Reshaping an antibody against a MafI family immunity protein

The target, a MafI family immunity protein from Pseudomonas sp. M47T1: MTVYDKIVLTFGRKFEGRLLPEILEGAMNYVGHGEARLAFEILCDHIAEHDVVITLAEYNEAIILAEEMGSNFEELPFVYIRKNLVVD

The starting antibody Fv: VH: EVQLLESGGGLVRPGGSLRLSCAASEFSDDVLRMVWVRQAPGKGLEWVSAITILSGKIYYADSVKSRFTISRDNSKNTLYLQMNSLRAEDTAVYYCARLEVSETGLLLLWGRGTLVTVSS VL: QSVLTQPPSVSAAPGQKVAVSCSGSSSDLEYQIVSWYQQLPGTAPKLLIYDSNKRRSGIPDRFSGSKSGTSATLGITGLQTGDEADYYCGTVDFSSGKNVFGGGTRLTVL

Predicted starting complex, target first:
């Protein structure tokens, strides 16, 4: 298990109860195949598509992970994810 | 508990060079970013440079760009800051810090610092 | 450009409470989390509060953090002379990779 794998699994686990288990597991299964970056990107797409309510800390963790994975920030759905932030 | 230990500080003349090191007491899989922060005597904290651990992206403050180089030795769990063309305004305590991820959030944890004095 | 503004100093008597403010210059803090660091005299900064309102393990519950819009606050109750220190807020602009610290607040306990 790589550092990428652990980080993405820890982030993904936060969404238990906010995404259907099969949708979450479908994304996280890519971690076990050495595709942690793909798993993270699919998870972000699901968060956006299913209008998941997230915290500000979770939003910022996703941005940090995008940076660490080398994901293209502009191709990830952060504009849509941000619409469902819990306001503090 | 992991400790960060900076070294390599000292007295140097303007235009000189120093190389700072930061060693961690143990490896950690949870580190996302290593950071240099400095504090001039009697002043506040000023971010200097960062490197992302996984992707290797590098960031510098404008005040040190082109003069300082951050690097990391993956095999030794060691962070470096090569400081060239030093100026009096670079006089500061230099702290190594690291950004860790945990189940509860993101934590920036600090070393003890090493003093750099740039003086004629 | 992100700028975090803190009052230069605050003071109160032992046993009292204080609040240390941290303000963004624009909408900088709206989408950012804030951390708080304590720097005791002659020592390195140490993390007190992360994710705007969570205490680092081992930090007494008389330290608290909150954030509202473009402003964050560190609260300290039951002040002790050992709390006399400099306190910094900090955040990261992850889209630019830059880290930002406030100018620091000197707490005096008298």
């Amino acid at each position: 298990m790589t550092v990428y794998d652990k980080i993405v699994l820890t982030f993904g686990r936060k969404f238990e109860g906010r995404l259907l288990p099969e949708i979450l597991e479908g994304a996280m299964n890519y971690v076990g195949h050495g595709e942690a970056r793909l798993a993270f990107e699919i998870l972000c797409d699901h968060i956006a598509e299913h209008d998941v309510v997230i915290t500000l800390a979770e939003y910022n963790e996703a941005i940090i992970l995008a940076e660490e994975m080398g994901s293209n920030f502009e191709e990830l759905p952060f504009v849509y994810i941000r619409k469902n932030l819990v306001v503090d | 508990e992991v400790q960060l230990l900076e070294s390599g500080g000292g007295l140097v003349r303007p235009g000189g060079s120093l190389r700072l090191s930061c060693a961690a007491s143990e490896f950690s899989d949870d580190v996302l970013r290593m950071v240099w922060v400095r504090q001039a005597p009697g002043k506040g904290l000023e971010w200097v440079s960062a490197i992302t651990i996984l992707s290797g992206k590098i960031y510098y403050a404008d005040s040190v760009k082109s003069r300082f180089t951050i690097s990391r030795d993956n095999s030794k769990n060691t962070l470096y800051l090569q400081m060239n063309s030093l100026r009096a305004e670079d006089t500061a305590v230099y702290y190594c810090a690291r950004l860790e991820v945990s189940e509860t959030g993101l934590l920036l944890l600090w070393g003890r610092g090493t003093l750099v004095t740039v003086s004629s | 450009q992100s700028v975090l503004t803190q009052p230069p100093s605050v003071s109160a008597a032992p046993g009292q409470k204080v609040a240390v403010s941290c303000s963004g210059s624009s909408s900088d803090l709206e989408y950012q989390i804030v951390s708080w660091y304590q720097q005791l005299p002659g020592t390195a900064p140490k993390l007190l509060i992360y994710d705007s309102n969570k205490r680092r393990s081992g930090i007494p519950d008389r330290f608290s953090g909150s954030k509202s819009g473009t402003s964050a606050t560190l609260g300290i109750t039951g002040l002790q002379t050992g709390d006399e220190a400099d306190y910094y807020c900090g955040t990261v602009d992850f889209s630019s990779g830059k880290n930002v610290f406030g100018g620091g607040t000197r707490l005096t306990v008298l």

The site is mostly helical, and mixes hydrophobic side chains with charged ones. At the start, the heavy chain (HC) meets one helix at Val3, Tyr4, Lys6 and Ile7, and another at Ile64, Glu67 and Glu68. The light chain (LC) covers that second helix from Leu56 to Ile64 and reaches Arg82 and Leu85.

Antibody residues carry an HC or LC label and are numbered sequentially along each chain; unlabelled residues are the target's. Each step modifies the best design so far, the incumbent, and is compared with it. All structures and outcomes here are computational predictions, untested by experiment.

Step 1 combines HC D30L, HC T52L and LC Q32R. HC Asp30 grazes Lys6, HC Thr52 rests on Glu68, and LC Gln32 brushes Leu56 and Asn60. Predicted affinity is higher, and this becomes the incumbent. HC Leu30 packs against Lys6 and Ile7, HC Leu52 spans Glu67 and Glu68, and LC Arg32 stays peripheral. The leucines plausibly help by covering the carbon-rich stems of charged residues, though no single substitution can be credited.

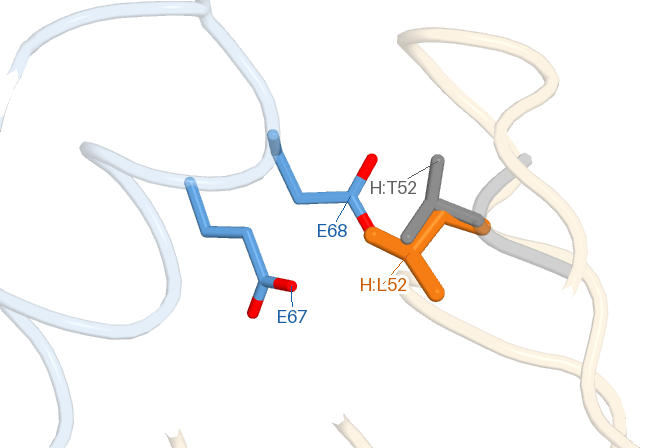
HC T52L beside Glu67 and Glu68, with the old side chain gray, the new one orange and target residues blue. Here and below, any dashes link polar atoms that lie close in one sampled model; the description keeps to bonds found in a majority of the models.

Step 2 tries HC V101A, HC G105F and LC I33R. HC Val101 lies on Thr10, HC Gly105 skims Lys14, and LC Ile33 sits against Leu56, Ala57 and Asn60. Computed binding drops sharply, and no reliable pose emerges. Arginine may suit that largely nonpolar patch poorly, but the HC substitutions could equally be responsible.

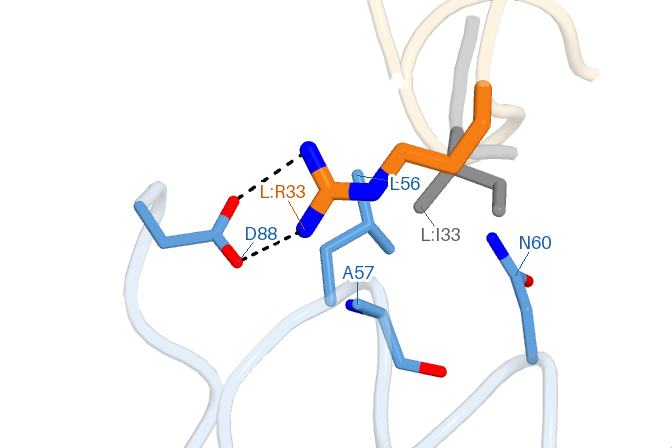
LC I33R with Leu56, Ala57, Asn60 and Asp88.

Step 3 makes HC L30R, I53N and Y59L. HC Leu30 covers Lys6 and Ile7, HC Ile53 just reaches Glu68, and HC Tyr59 hydrogen-bonds to Glu67. Predicted affinity is about the same, so the incumbent stays. HC Arg30 and HC Asn53 make only glancing contacts, and HC Leu59 has no stable partner. The lost contacts may be dispensable, or offset by a new hydrogen bond from HC Ser55 to the Glu68 backbone.

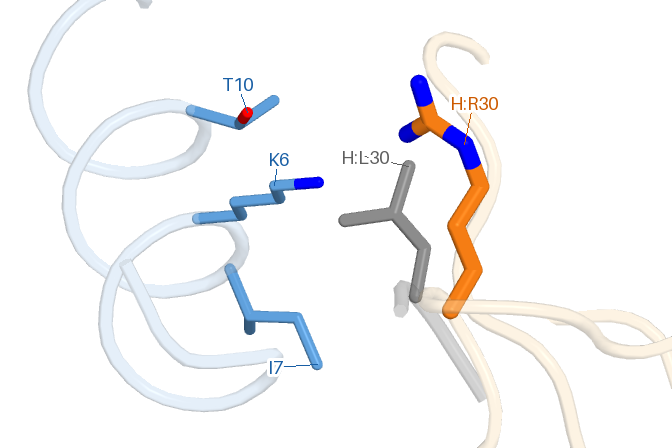
HC L30R near Lys6, Ile7 and Thr10.

Step 4 is LC F94L, replacing a ring that contacts Asn60, Ile63, Ile64 and Phe73. Computed binding hardly moves, and the phenylalanine is kept. The leucine gives up Asn60 but holds the hydrophobic partners, suggesting that this patch needs nonpolar bulk more than aromaticity.

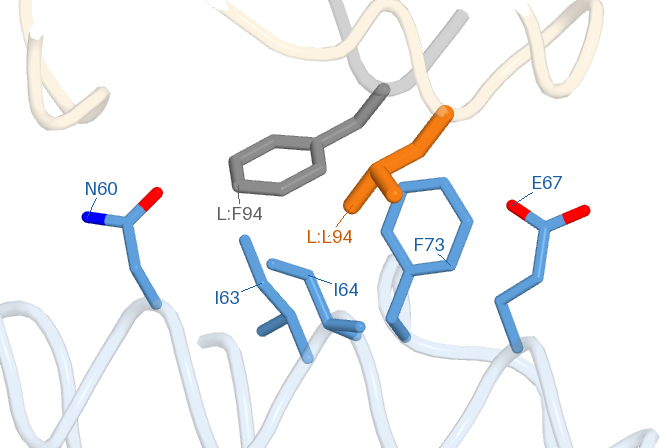
LC F94L among Asn60, Ile63, Ile64, Glu67 and Phe73.

Step 5 is LC I33V. The isoleucine packs against Leu56, Ala57 and Asn60, and its backbone hydrogen-bonds to Asn60. The variant is predicted to bind better and takes over as incumbent. Valine preserves all of these contacts, while HC Leu106 gains one with Ile64. Removing one carbon may let the antibody settle more snugly against the helix.

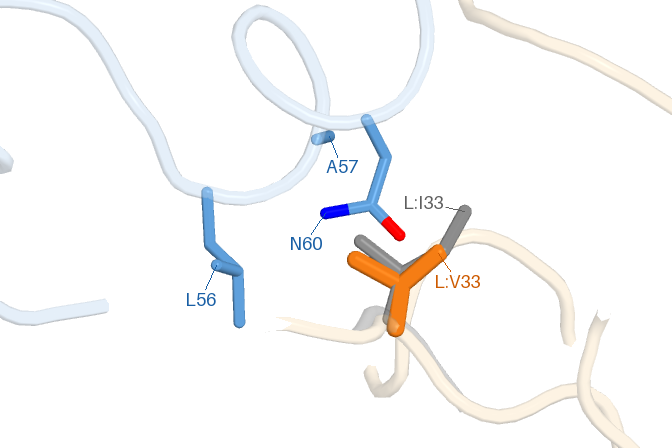
LC I33V against Leu56, Ala57 and Asn60.

Step 6 brings HC Y59R, HC G105K and LC Y31S. HC Tyr59 bonds to Glu67, HC Gly105 skims Lys14 and Glu61, and LC Tyr31 lies against the target's Tyr59, Arg82 and Leu85. Predicted affinity is much lower. HC Arg59 forms a salt bridge with Glu67, but LC Ser31 retains only the backbone hydrogen bond to Asn60. HC Lys105 grazes the like-charged Lys14, and the same loop loses contacts with Ile7, Thr10 and Lys14. These losses probably outweigh the new bridge.

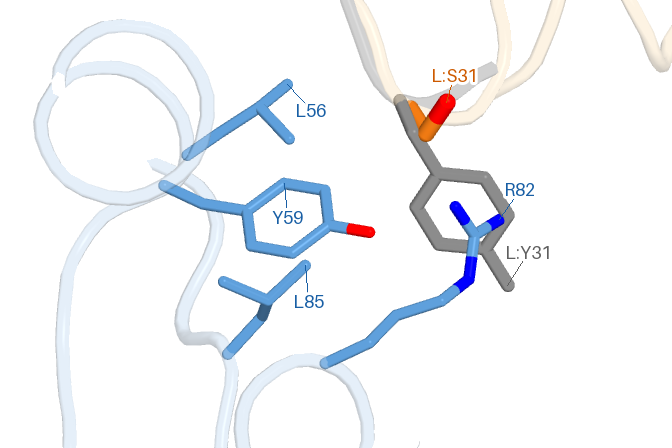
LC Y31S with the target's Leu56, Tyr59, Arg82 and Leu85.

Step 7 is HC L52S, where the leucine lies across Glu67 and Glu68. Predicted affinity is essentially unchanged, and leucine stays. The serine hydrogen-bonds to Glu68, apparently an even trade for the packing.

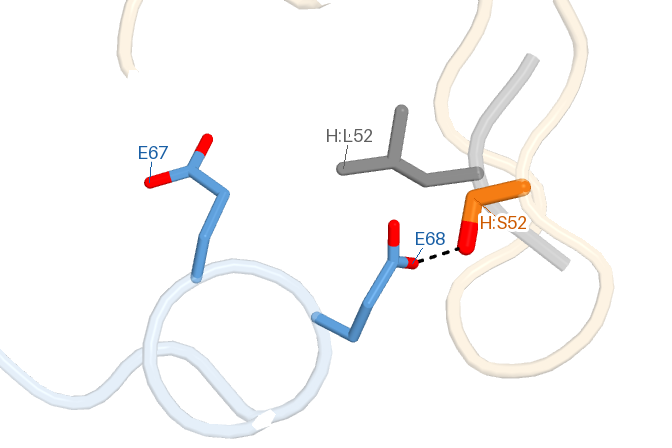
HC L52S next to Glu67 and Glu68.

Step 8 joins HC L30D, LC Y31G and LC V33I. The outgoing residues cover Lys6 and Ile7, the patch around Arg82, and Leu56, Ala57 and Asn60, respectively. The set is expected to reduce affinity greatly, and its placement on the target is uncertain. It undoes the favorable step 5, reverts part of step 1 and removes a large ring, so several losses may add up.

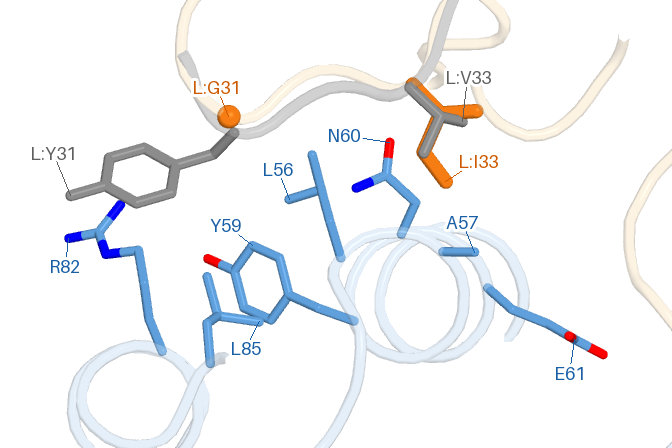
LC Y31G and V33I laid onto the earlier design's pose, near Leu56, Ala57, Asn60, Arg82 and Leu85.

Step 9 tests HC Y59R, LC Y31D and LC D51L. HC Tyr59 bonds to Glu67, LC Tyr31 covers the Arg82 patch, and LC Asp51 touches Ala57. This design is predicted to bind far worse, with no dependable pose to inspect. Every replacement of LC Tyr31 has now accompanied a steep decline, which suggests the ring matters, although it is never changed alone and HC Y59R recurs too.

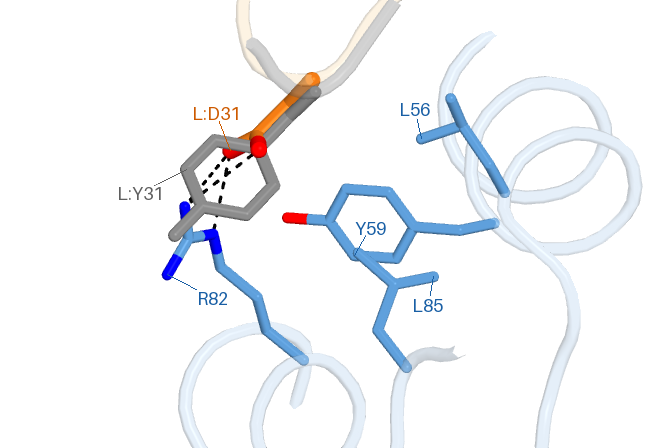
LC Y31D with the target's Leu56, Tyr59, Arg82 and Leu85.

Step 10 is HC L52V, again replacing the leucine over Glu67 and Glu68. Computed binding goes down. Valine reaches only Glu68, a backbone hydrogen bond between HC Ser55 and Glu68 disappears, and HC Val101 loses Ile7 and Thr10. Valine may fall between two workable options, lacking both leucine's reach and serine's hydroxyl.

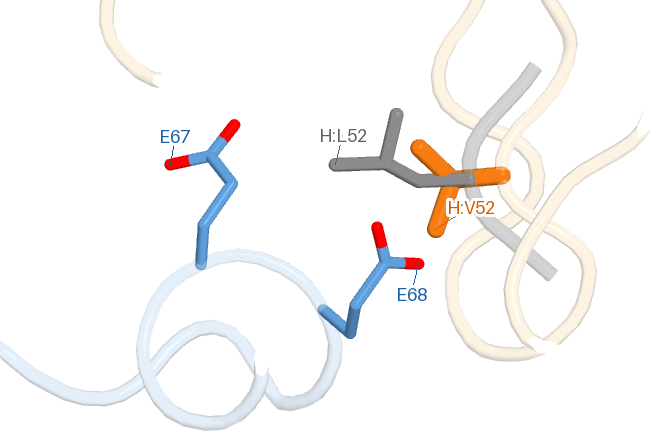
HC L52V beside Glu67 and Glu68.

Step 11 groups HC T104V, HC L106V and LC D51S. HC Thr104 brushes Lys14, HC Leu106 contacts Glu61 and Ile64, and LC Asp51 rests on Ala57. Together they are predicted to weaken binding. HC Val104 remains marginal, HC Val106 misses Ile64, and LC Ser51 only grazes Ala57. HC Val101 also slips off Thr10, so thinner packing overall is the likely cost.

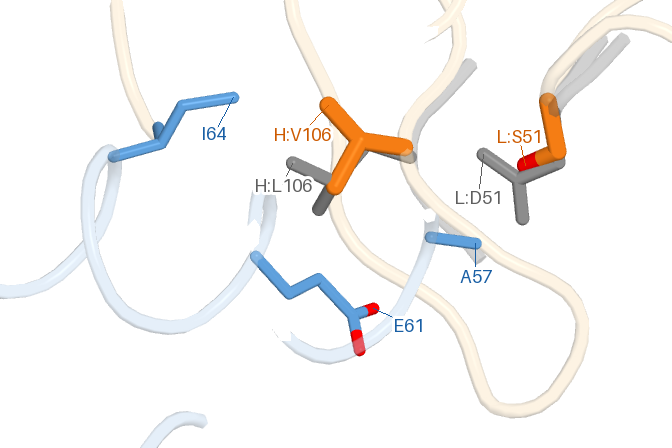
HC L106V and LC D51S with Ala57, Glu61 and Ile64.

Step 12 is HC V101L, at a CDR-H3 valine touching Ile7 and Thr10. It is expected to enhance affinity and is carried forward. Leucine keeps both partners and extends to Glu61, while the HC Ser102 backbone gains a hydrogen bond to Lys14. Bridging the two helices seems to outweigh HC Leu106 leaving Ile64 and LC Asp51 lying close to the like-charged Glu61.

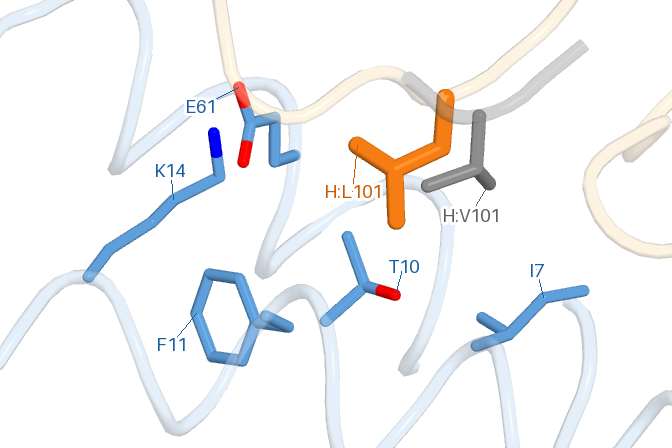
HC V101L among Ile7, Thr10, Phe11, Lys14 and Glu61.

Step 13 combines HC L52S with LC V92Y and LC S96Q. HC Leu52 now rests on Glu68 alone, and neither LC residue has a lasting target contact. Computed binding stays level, and the incumbent stands. HC Ser52 bonds to Glu68, LC Tyr92 reaches Ile64, and LC Gln96 remains unengaged. HC Ser55 loses its hold on Glu68, perhaps cancelling the gains.

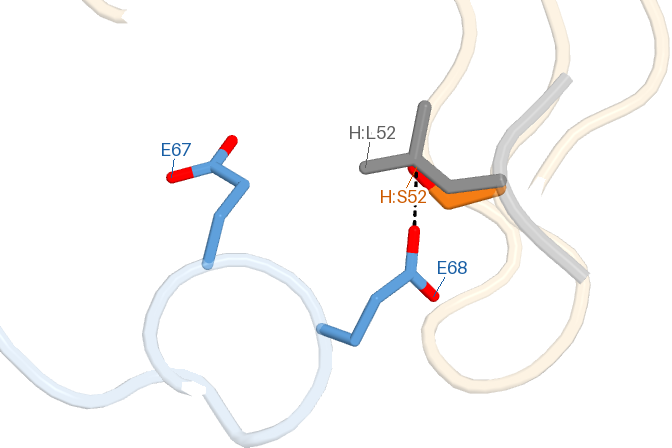
HC L52S with Glu67 and Glu68.

Step 14 is HC L54H. The leucine nestles among Val3, Tyr4, Ile7 and Glu68, with a backbone hydrogen bond to Glu68. Predicted affinity is lower. Histidine touches the same residues but loses that bond, and the salt bridge to Glu67 passes from HC Lys57 to HC Arg33. A flat, polar ring probably fits this mostly hydrophobic pocket less well.

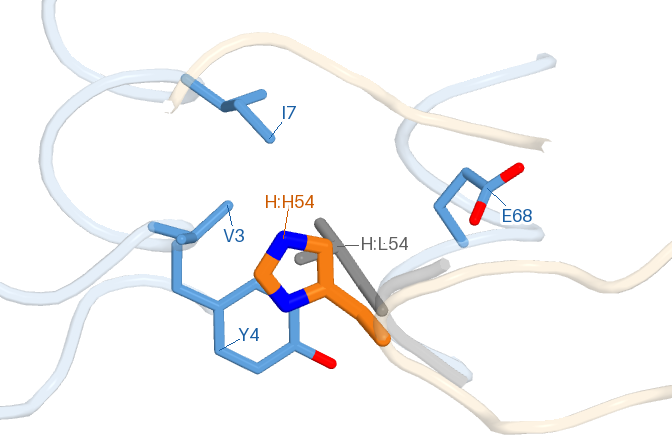
HC L54H among Val3, Tyr4, Ile7 and Glu68.

Step 15 makes HC L106M, LC V33A and LC F94Y. HC Leu106 touches Glu61, LC Val33 sits on Leu56, Ala57 and Asn60, and LC Phe94 covers the patch around Ile63. The combination is predicted to bind worse. HC Met106 adds Asn60 and Ile64, and LC Tyr94 adds a hydrogen bond to Asn60, but LC Ala33 keeps only its backbone bond. Alanine may be too small here, although the other substitutions cannot be cleared.

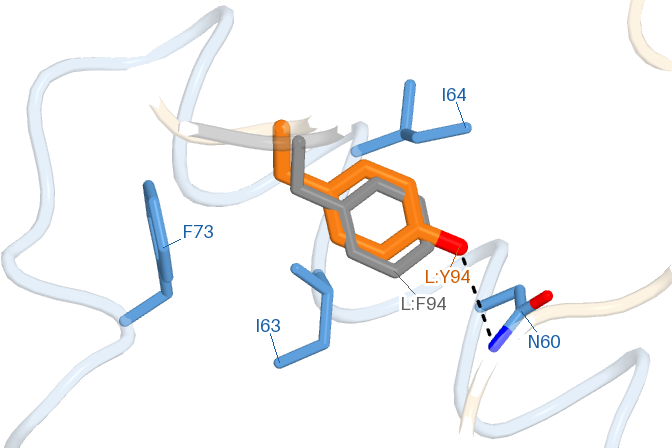
LC F94Y with Asn60, Ile63, Ile64 and Phe73.

Step 16 tries HC L30Y, L54K and K57R. HC Leu30 covers Lys6 and Ile7, HC Leu54 fills the pocket by Tyr4, and HC Lys57 pairs with Glu67. Computed binding falls. HC Tyr30 and HC Lys54 both lose Ile7, the lysine also loses Glu68, and HC Arg57 bonds to the Glu67 backbone in place of the salt bridge. HC Arg33 gains bridges to both glutamates, which apparently cannot make up for the lost packing.

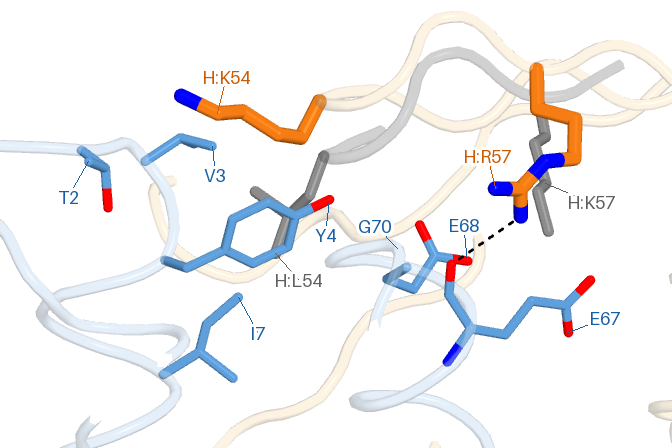
HC L54K and K57R near Val3, Tyr4, Ile7, Glu67 and Glu68.

Step 17 introduces HC L99V, L101K and T104Y. HC Leu99 grazes Ile64, HC Leu101 spans Ile7, Thr10 and Glu61, and HC Thr104 brushes Lys14. These are predicted to weaken binding substantially. HC Val99 loses contact and HC Tyr104 stays marginal. HC Lys101 touches Thr10 and Phe11 and forms a salt bridge with Glu61, but leaves Ile7 and approaches Lys14. Repulsion and lost hydrophobic contact may both contribute, as may the loss of backbone bonds to Glu68.

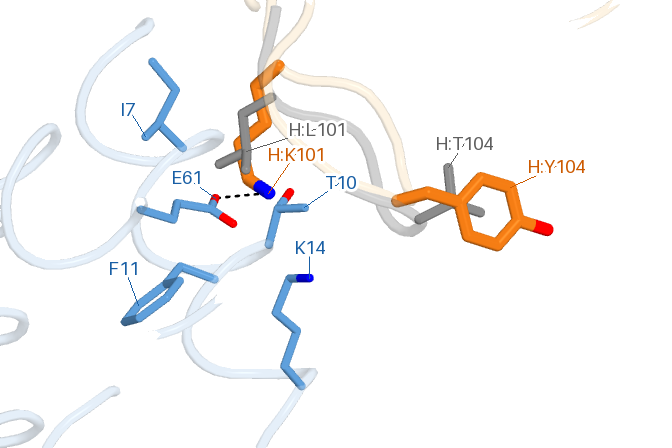
HC L101K and T104Y with Ile7, Thr10, Phe11, Lys14 and Glu61.

Step 18 applies HC L52S alone to the current incumbent, whose leucine rests on Glu68. Predicted affinity is much the same, and the substitution is not adopted. Serine again bonds to Glu68 and HC Arg33 gains a salt bridge there, while HC Leu54 and HC Ser55 loosen their grip on it. The exchange appears to balance.

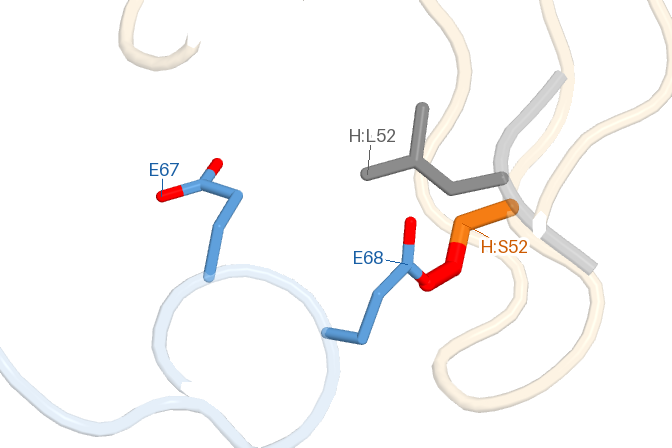
HC L52S alongside Glu67 and Glu68.

The best design overall comes from step 12 and carries HC D30L, T52L and V101L with LC Q32R and I33V. It is predicted to bind far better than the start, with a confidently modelled interface.

Its sequence: VH: EVQLLESGGGLVRPGGSLRLSCAASEFSDLVLRMVWVRQAPGKGLEWVSAILILSGKIYYADSVKSRFTISRDNSKNTLYLQMNSLRAEDTAVYYCARLELSETGLLLLWGRGTLVTVSS VL: QSVLTQPPSVSAAPGQKVAVSCSGSSSDLEYRVVSWYQQLPGTAPKLLIYDSNKRRSGIPDRFSGSKSGTSATLGITGLQTGDEADYYCGTVDFSSGKNVFGGGTRLTVL

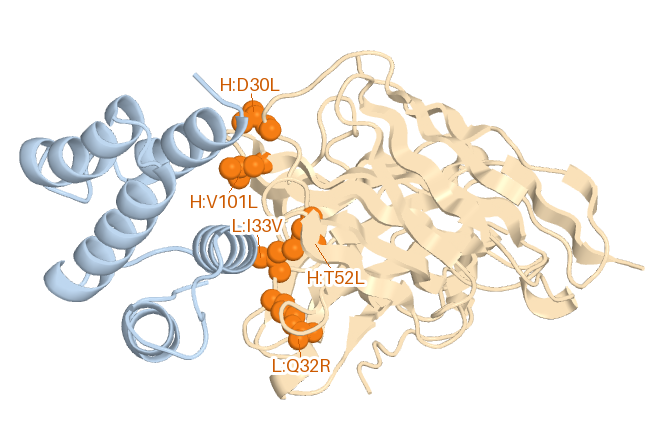
The whole final complex, with the target pale blue, the antibody pale orange and side chains that differ from the start as orange spheres.

What the predictions favor on this target is well-sized nonpolar packing across both helices. Ile7 is a hub, covered by HC Leu30, Leu32, Leu54 and Leu101. The clearest preferences are for leucine at HC 54, in the pocket with Val3 and Tyr4, and at HC 101, reaching across to Glu61. On the LC, valine suits position 33 against Leu56 and Ala57, phenylalanine or leucine serves at 94 over Ile63, Ile64 and Phe73, and tyrosine is worth keeping at 31 beside Arg82.

Polar contacts frame this packing. Antibody backbone groups bond to Lys14, Asn60 and Glu68, while HC Asp29, Glu103 and Lys57 pair with Lys6, Arg13 and Glu67, respectively. Beside Glu68, HC 52 accepts leucine or serine, but is predicted to do worse with valine.

The models argue against polar or charged side chains in the hydrophobic sites and, more tentatively, against positive charge near Lys14 or shrinking LC 31 and cutting LC 33 to alanine. An extra salt bridge or hydrogen bond is not expected to pay for packing lost around Ile7 or Leu56.